Engineer: How does an antibody grip a surface where oily side chains lie among charged ones, covering the first without stranding the second? The site is on an antitoxin Xre/MbcA/ParS-like toxin-binding domain-containing protein from Gammaproteobacteria.

The target sequence is: MNIRDGLPASRLAEFESTVSRVPAMLNILELRSSGARPAYRQATETLALTLLTFGTPDEARHYLHKRTSRLAGTTPLACIKDSDASCEMVIEDLFRIIEGYVF

The starting Fv, with heavy chain (HC, or VH) and light chain (LC, or VL), is: VH: QVQLQQSGAEVKKPGESLKISCKGSGYSFKYFVIGWVRQMPGKGLEWMGIIGTLQSKTRYSPSFQGQVTISADKSISTAYMQWSSLKASDTAMYYCARTEQFSIVRPGRRNNLPFDIWGQGTMVTVSS VL: DIQMTQSPSTLSASVGDRVTITCRASQSISNYVAWYQQKPGKAPKLLIYQTSKLLSGVPSRFSGSESGTEFTLTISSLQPDDFATYYCQQASSSPITFGQGTKLEIK

Predicted complex (target, then binder):
């Protein structure tokens, strides 16, 4: 799935800028546990979407580390680290959160 | 290209039912909100309601609550508006439109819903 | 409900003129105000969102501002393509409401 297809034109520049900043933010998000990055590109973009969704690194970090039934009792971070398929589960969860705030 | 394609013009009699459609293409339809807007002949724009297409959550204008049903099928990127019993006063152009705003979503901030992409409209004529 | 009272109802102007269209909200609202252009037989087109943010591809002669409960669309130098009907919209509070429209005609 291409995250950009779910973003309005007005947000694309901010998204790309956020993508480029993700590597510098891994410490703040408490993500520097291991070196392996099997799905680095999509994982980076999913983290960027997380930052965009919550607006602060602290709120993004809280989301990433909290177990949720929406993800079968696992954390969004574990899903992002696991595979492109589980990243897509997080992407959809983030868009569900965005939709929920509109209503 | 991002677009919303609406179903064709309708000529109906009072009391008949109608369901019109709005199909999105060129973007991830299920991740945007769709709104419906009425324009009676020679008149301005009236907001009818919105639907979140991912979870099918709806919000109606009080003026249209109970008068129409808004729905969506995200599997075919399509939103719908439906009347169970049309009236002559339902004669109007009906637009669907996509909200441009994904921006900052915070508790307590609502209805920041500019409509950036519009369908071409469906003319509905109800006459005996 | 928040009413958006748009004025004038009709505005006659010449190419090159600076024109101003106003919407007044019936109470204090946020900056979630948008402006649309509509030509006969066509769907509305978004020009401005959040009071003053110009949508990509909209000419820079269009601008938006606010003062108190008044929201203003300005065209700095009117072009032939700009003759249309203009609508404001608030989305600060449900229900979403539009102004009544301003028809901008060639003088």
């Amino acid at each position: 799935m291409n995250i950009r297809d779910g973003l309005p034109a007005s947000r694309l520049a901010e998204f790309e800028s956020t993508v480029s900043r993700v590597p510098a933010m891994l410490n703040i998000l408490e993500l520097r546990s291991s070196g392996a990055r099997p799905a680095y590109r999509q994982a980076t973009e999913t983290l960027a979407l997380t930052l965009l969704t919550f607006g602060t690194p602290d709120e993004a970090r809280h989301y990433l580390h909290k177990r949720t039934s929406r993800l079968a009792g696992t954390t969004p971070l574990a899903c992002i680290k696991d595979s492109d398929a589980s990243c897509e589960m997080v992407i959809e969860d983030l868009f569900r959160i965005i939709e929920g705030y509109v209503f | 290209q991002v677009q919303l394609q609406q179903s064709g013009a309708e000529v109906k009699k009072p009391g008949e039912s109608l369901k019109i459609s709005c199909k999105g293409s060129g973007y991830s339809f299920k991740y945007f909100v769709i709104g419906w807007v009425r324009q009676m002949p020679g008149k301005g724009l009236e907001w009818m309601g919105i639907i979140g297409t991912l979870q099918s959550k709806t919000r109606y204008s009080p003026s249209f609550q109970g008068q129409v049903t808004i729905s969506a099928d995200k599997s075919i990127s399509t939103a719908y508006m439906q009347w169970s019993s049309l009236k002559a006063s339902d004669t109007a152009m009906y637009y669907c439109a996509r909200t441009e705003q994904f921006s900052i979503v915070r508790p307590g901030r609502r209805n920041n819903l500019p409509f950036d992409i519009w369908g071409q409209g469906t003319m509905v004529t109800v006459s005996s | 409900d928040i009413q958006m009272t748009q004025s004038p109802s009709t505005l006659s102007a010449s190419v090159g003129d600076r024109v101003t269209i106003t919407c007044r909200a019936s109470q204090s609202i946020s900056n979630y105000v948008a402006w649309y252009q509509q030509k006969p037989g066509k769907a509305p087109k978004l020009l401005i969102y959040q009071t003053s943010k110009l949508l990509s591809g909209v000419p820079s002669r269009f601008s938006g501002s606010e003062s108190g409960t008044e929201f203003t669309l300005t065209i700095s130098s009117l072009q032939p393509d700009d003759f249309a009907t203009y609508y404001c919209q608030q989305a600060s509070s449900s229900p979403i409401t539009f102004g009544q429209g301003t028809k901008l005609e060639i003088k």

Analyst: Every structure and every shift in binding here is computed, and none is confirmed by measurement. Numbering runs sequentially along each chain, and each trial is compared with the working design, the best so far.

Engineer: The first trial changes HC G to P at position 52, in CDR-H2, and R to D at position 110, in CDR-H3. The glycine grazes target E99 and F103, while the arginine has no steady contact. Would dropping this pair mean missing a better binder?

Analyst: No, predicted binding falls sharply, and no reliable pose emerges. Proline could strain the loop, but the charge reversal may matter too.

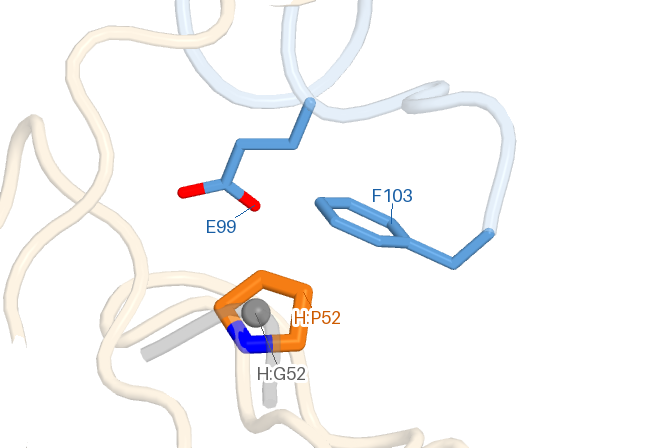
HC G to P at position 52 near target E99 and F103, with the old side chain gray, the new one orange and the target blue. Only one of the repeated predictions is pictured each time, with dashes for its possible hydrogen bonds; a bond that most other predictions lack is treated as absent in the text.

Engineer: Take HC Y to F at position 31, in CDR-H1, with K to N at position 57, in CDR-H2. The tyrosine rests on target M1, G6 and F95, the lysine on target F103. Does this weaken or strengthen binding?

Analyst: It strengthens predicted binding, so both mutations enter the working design. HC F31 keeps the old contacts and adds target I91 and E92, HC N57 still meets target F103, and HC F102 picks up target L49. Losing the hydroxyl may let the ring settle into a largely oily patch, though neither mutation is tested alone.

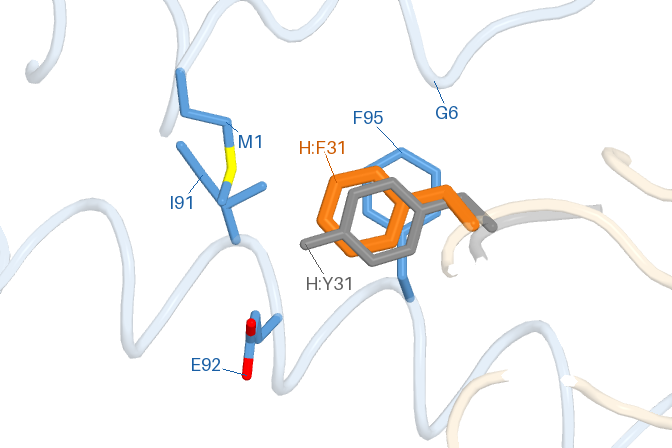
HC Y to F at position 31, with target M1, G6, I91, E92 and F95.

Engineer: What about HC S to K at position 28, N to V at position 57 and Q to W at position 101? The serine sits against target D5, sharing a backbone hydrogen bond; the others touch target F103 and V102 respectively. Is the binder likely to be stickier?

Analyst: No, it is predicted to be far less sticky, with no dependable placement. Tryptophan might crowd CDR-H3, but any of these mutations could be responsible.

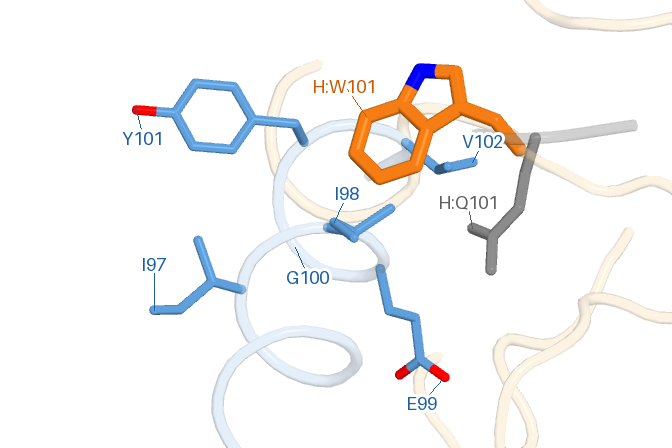
HC Q to W at position 101, overlaid on the earlier pose beside target I98, Y101 and V102.

Engineer: Now HC G to H at position 52 and T to Y at position 58. Both old residues brush target F103, the glycine also E99. If I drop these, do I lose a better binder?

Analyst: No, computed binding declines steeply and the complex is uncertain. Two added rings may be more than CDR-H2 can accommodate.

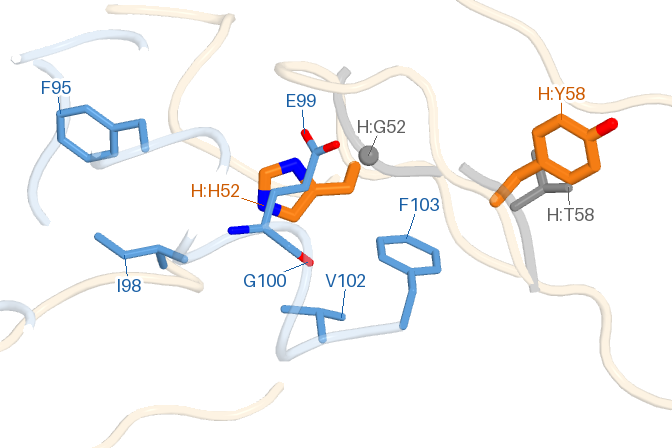
HC G to H at position 52 and T to Y at position 58, overlaid on the earlier pose near target E99 and F103.

Engineer: Consider HC S to I at position 28 alone, where the CDR-H1 serine lies against target D5 and bonds to its backbone. Is binding weaker or stronger?

Analyst: Stronger in the prediction, and the isoleucine is carried forward. It preserves the backbone bond and packs against target M1 and G6 as well as D5. A larger nonpolar side chain probably covers surface that serine leaves open. HC R106 also gains a salt bridge to target E59, which the local contacts don't explain.

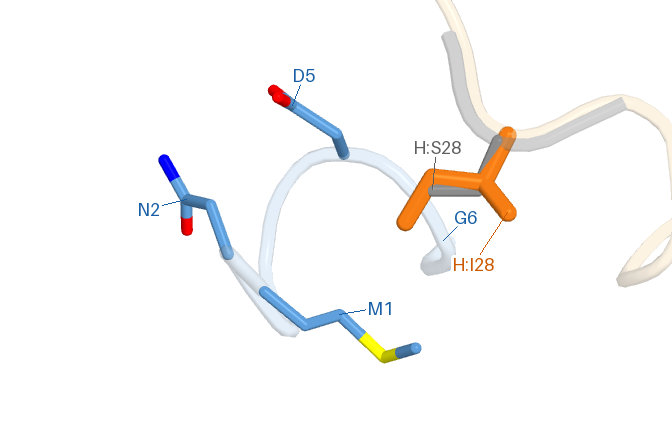
HC S to I at position 28, with target M1, N2, D5 and G6.

Engineer: Another trial pairs HC I to G at position 51 with G to F at position 52. Both originals skim target F103, and the glycine skims E99 too. Should I expect a stickier binder?

Analyst: No, expect a much less sticky one, without a trustworthy pose. Moving bulk one place along could both hollow out the loop's support and obstruct the target.

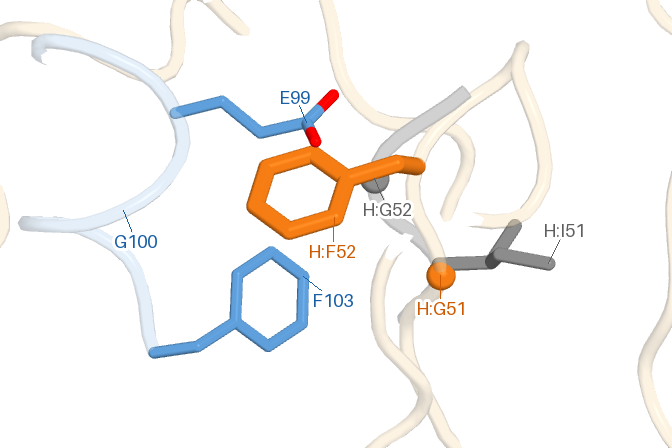
HC I to G at position 51 and G to F at position 52, overlaid on the earlier pose near target E99 and F103.

Engineer: And HC G to L at position 52 by itself, replacing that faint contact with target E99 and F103? Would skipping it cost me a better binder?

Analyst: No, modelled binding is far poorer, and no convincing complex forms. This isolates the position: the glycine's light touch may reflect a gap too narrow for a side chain.

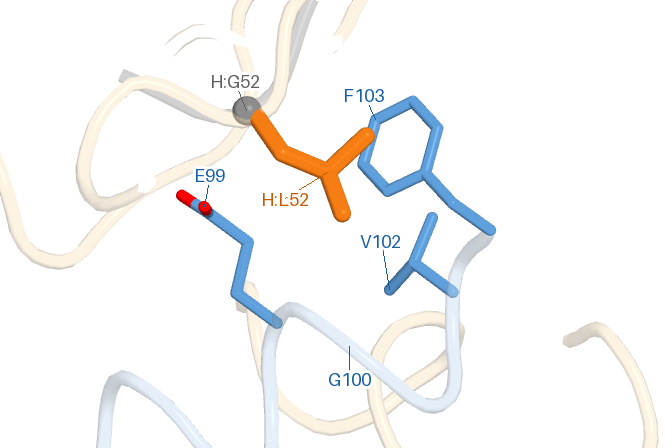
HC G to L at position 52, overlaid on the earlier pose near target E99, V102 and F103.

Engineer: HC G to Q at position 52 puts a polar group in that spot beside target E99 and F103. Does it weaken or strengthen binding?

Analyst: It greatly weakens predicted binding, leaving the pose unresolved. Polar and oily replacements fare alike, suggesting that space, or a backbone shape favoring glycine, matters more than polarity.

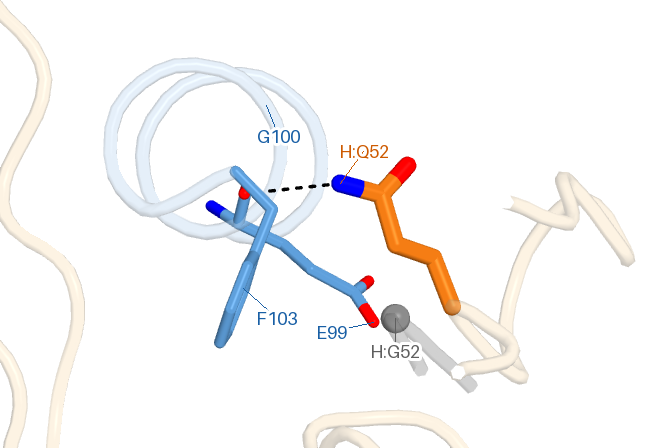
HC G to Q at position 52, with target E99, G100 and F103.

Engineer: Try HC I to F at position 51, R to Q at position 106 and L to A at position 113. The arginine pairs with target E59, while the isoleucine and leucine lightly touch target F103 and V102 respectively. Is that likely stickier?

Analyst: No, it is computed to be much less sticky, with no credible docking. Glutamine cannot make the salt bridge, although the other mutations could also disturb the loops.

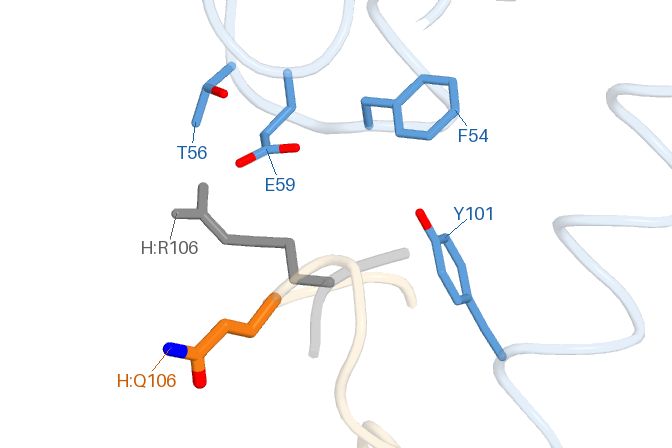
HC R to Q at position 106, with target F54, T56, E59 and Y101.

Engineer: Then there is HC N to L at position 57, where asparagine leans on target F103. Would leaving it out forfeit a better binder?

Analyst: No, predicted binding drops heavily, and the arrangement is unclear. Lysine and asparagine both fit here, whereas leucine and the earlier valine-containing variant fare badly. The position may prefer a polar side chain despite its aromatic neighbor, but the contacts don't show why.

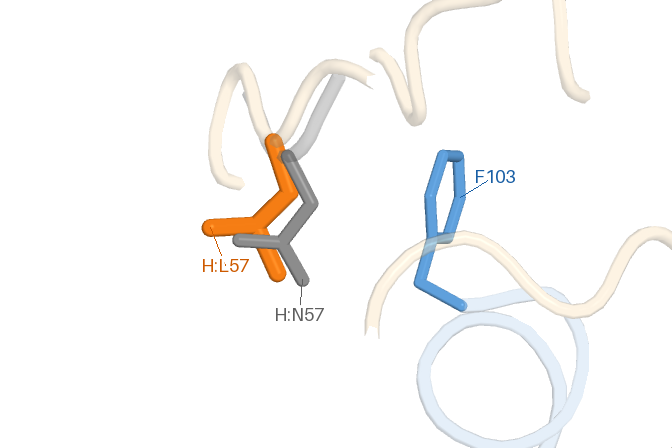
HC N to L at position 57, overlaid on the earlier pose beside target F103.

Engineer: How about HC F to R at position 32 with G to V at position 52? The CDR-H1 ring covers target G6, L7 and P8, and the glycine just reaches target E99 and F103. Weaker or stronger?

Analyst: Much weaker by prediction, with no settled pose. Arginine brings charge to a nonpolar patch, but losing the glycine could be enough on its own.

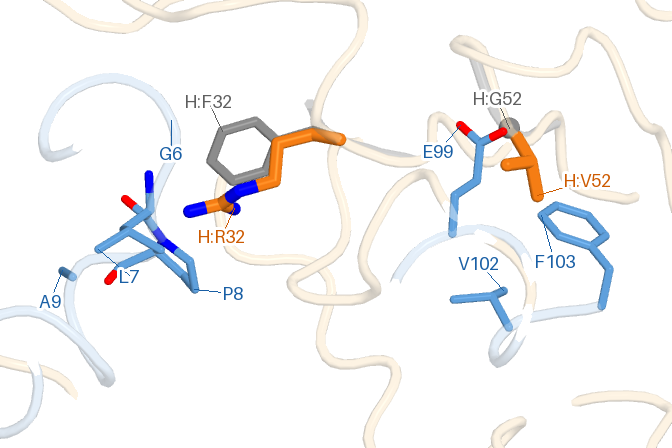
HC F to R at position 32 and G to V at position 52, overlaid on the earlier pose near target G6, L7, P8, E99 and F103.

Engineer: This trial combines HC G to T at position 52, F to Y at position 102 and R to K at position 106. The glycine grazes target E99 and F103, and the arginine bridges to target E59. The phenylalanine packs against target L7, R11, L52 and I98, with a backbone hydrogen bond to R11. Is it likely to stick better?

Analyst: No, it is predicted to stick far worse and cannot be placed reliably. The glycine replacement is again a suspect, so we learn little about the two conservative mutations.

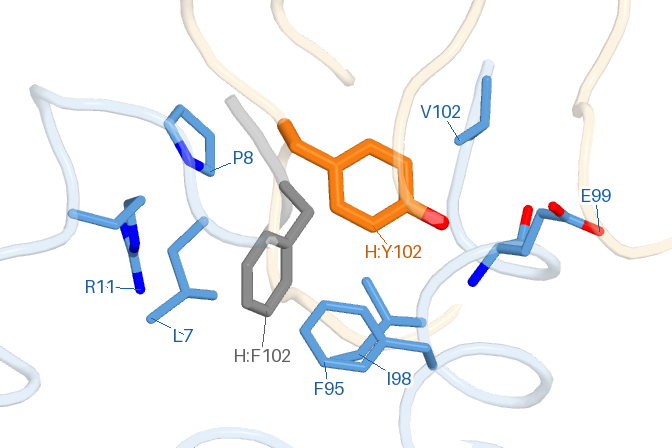
HC F to Y at position 102, with target L7, P8, R11, F95 and I98.

Engineer: Suppose the only mutation is HC F to L at position 32, where the ring lies across target G6, L7 and P8. Would I miss a better binder by dropping it?

Analyst: No, expected binding suffers badly. Leucine leaves that patch and merely brushes target E99. HC I28 loses its backbone bond to target D5 and its contact with G6, and HC L54 loses target E92. The broad, flat ring seems to seat the surrounding interface in a way leucine cannot.

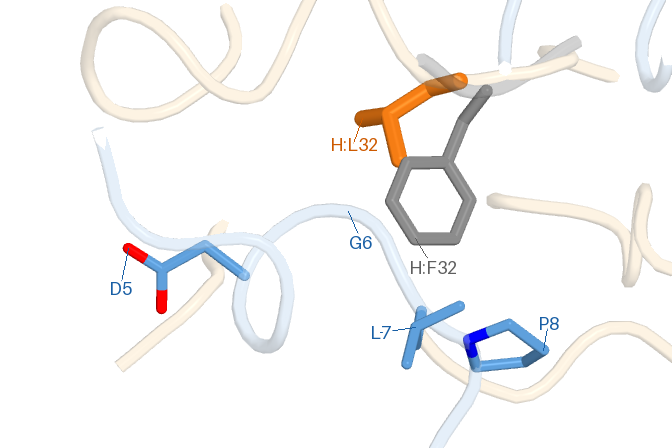
HC F to L at position 32, with target D5, G6, L7 and P8.

Engineer: Take HC I to V at position 28 with G to V at position 52. The isoleucine touches target M1, D5 and G6 and bonds to D5's backbone; the glycine skims target E99 and F103. Does binding weaken or strengthen?

Analyst: It weakens greatly in the prediction, and the pose is doubtful. That fits every other replacement of this glycine, so the shorter side chain at HC 28 cannot be judged.

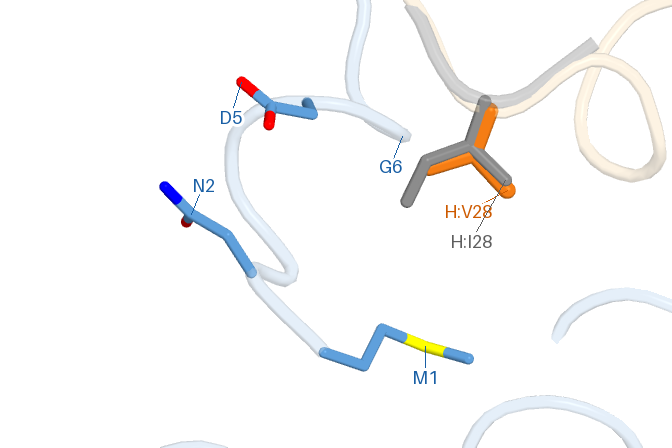
HC I to V at position 28, overlaid on the earlier pose near target M1, N2, D5 and G6.

Engineer: Consider HC L to I at position 54, R to K at position 59 and E to G at position 100. The leucine contacts target E92, F95 and R96, with a backbone hydrogen bond to E99. The arginine lies on target F103 and bonds to the backbones of V102 and F103. The glutamate touches target P8 and hydrogen bonds to S10. Is the result likely stickier?

Analyst: Yes, it is predicted to be stickier, and all three mutations stay. HC I54 shifts its packing from target E92 to E99, keeping the rest. HC K59 loses only the bond to target F103, HC G100 has no steady contact, and HC Q55 stops packing on target E99. Meanwhile, HC framework K74 gains a salt bridge to target E92. Removing a negative charge near an acid-rich site may help, but no mutation can be credited separately.

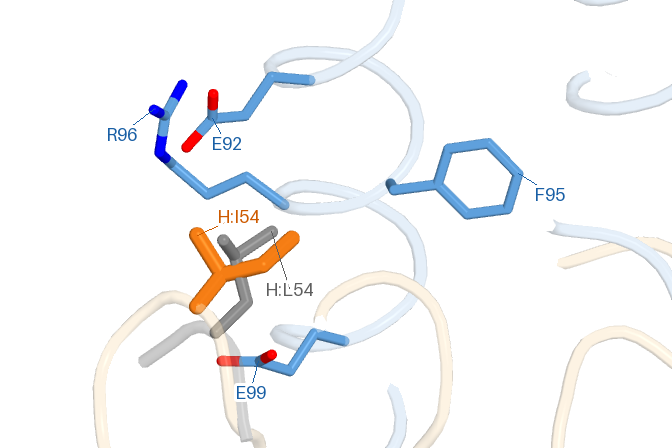
HC L to I at position 54, with target E92, F95, R96 and E99.

Engineer: Which design comes out best overall?

Analyst: That one, with a confidently modelled interface and far better predicted binding than the start. It carries HC I28, F31, I54, N57, K59 and G100.

Its sequence is: VH: QVQLQQSGAEVKKPGESLKISCKGSGYIFKFFVIGWVRQMPGKGLEWMGIIGTIQSNTKYSPSFQGQVTISADKSISTAYMQWSSLKASDTAMYYCARTGQFSIVRPGRRNNLPFDIWGQGTMVTVSS VL: DIQMTQSPSTLSASVGDRVTITCRASQSISNYVAWYQQKPGKAPKLLIYQTSKLLSGVPSRFSGSESGTEFTLTISSLQPDDFATYYCQQASSSPITFGQGTKLEIK

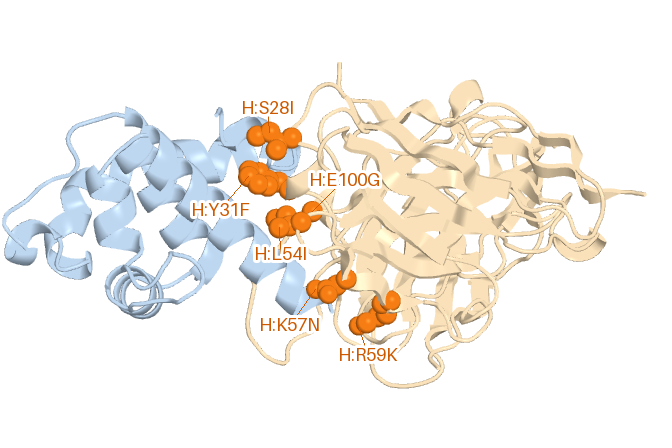
The whole final complex, with the target pale blue, the binder pale orange and side chains that differ from the start as orange spheres.

Engineer: So what does this target want from a binder?

Analyst: The predictions favor nonpolar coverage of the target's N-terminal stretch and F95: isoleucine at HC 28 and phenylalanines at HC 31 and 32. In CDR-H2, they favor glycine at HC 52, beside the backbone hydrogen bonds from HC T53, I54 and Q55 to target E99. Target F103 is cradled by nonpolar HC V33 and I50 together with polar HC N57 and K59.

Positive side chains at HC 30 and 74 meet target E92, and HC R106 meets target E59. CDR-H3 adds packing against target P8, I98, Y101 and V102, while LC Y49 touches target S10, though these contacts are not tested individually. The predictions argue against leucine at HC 57, giving up the ring at HC 32, and replacing the glycine at HC 52, however slight its contacts look.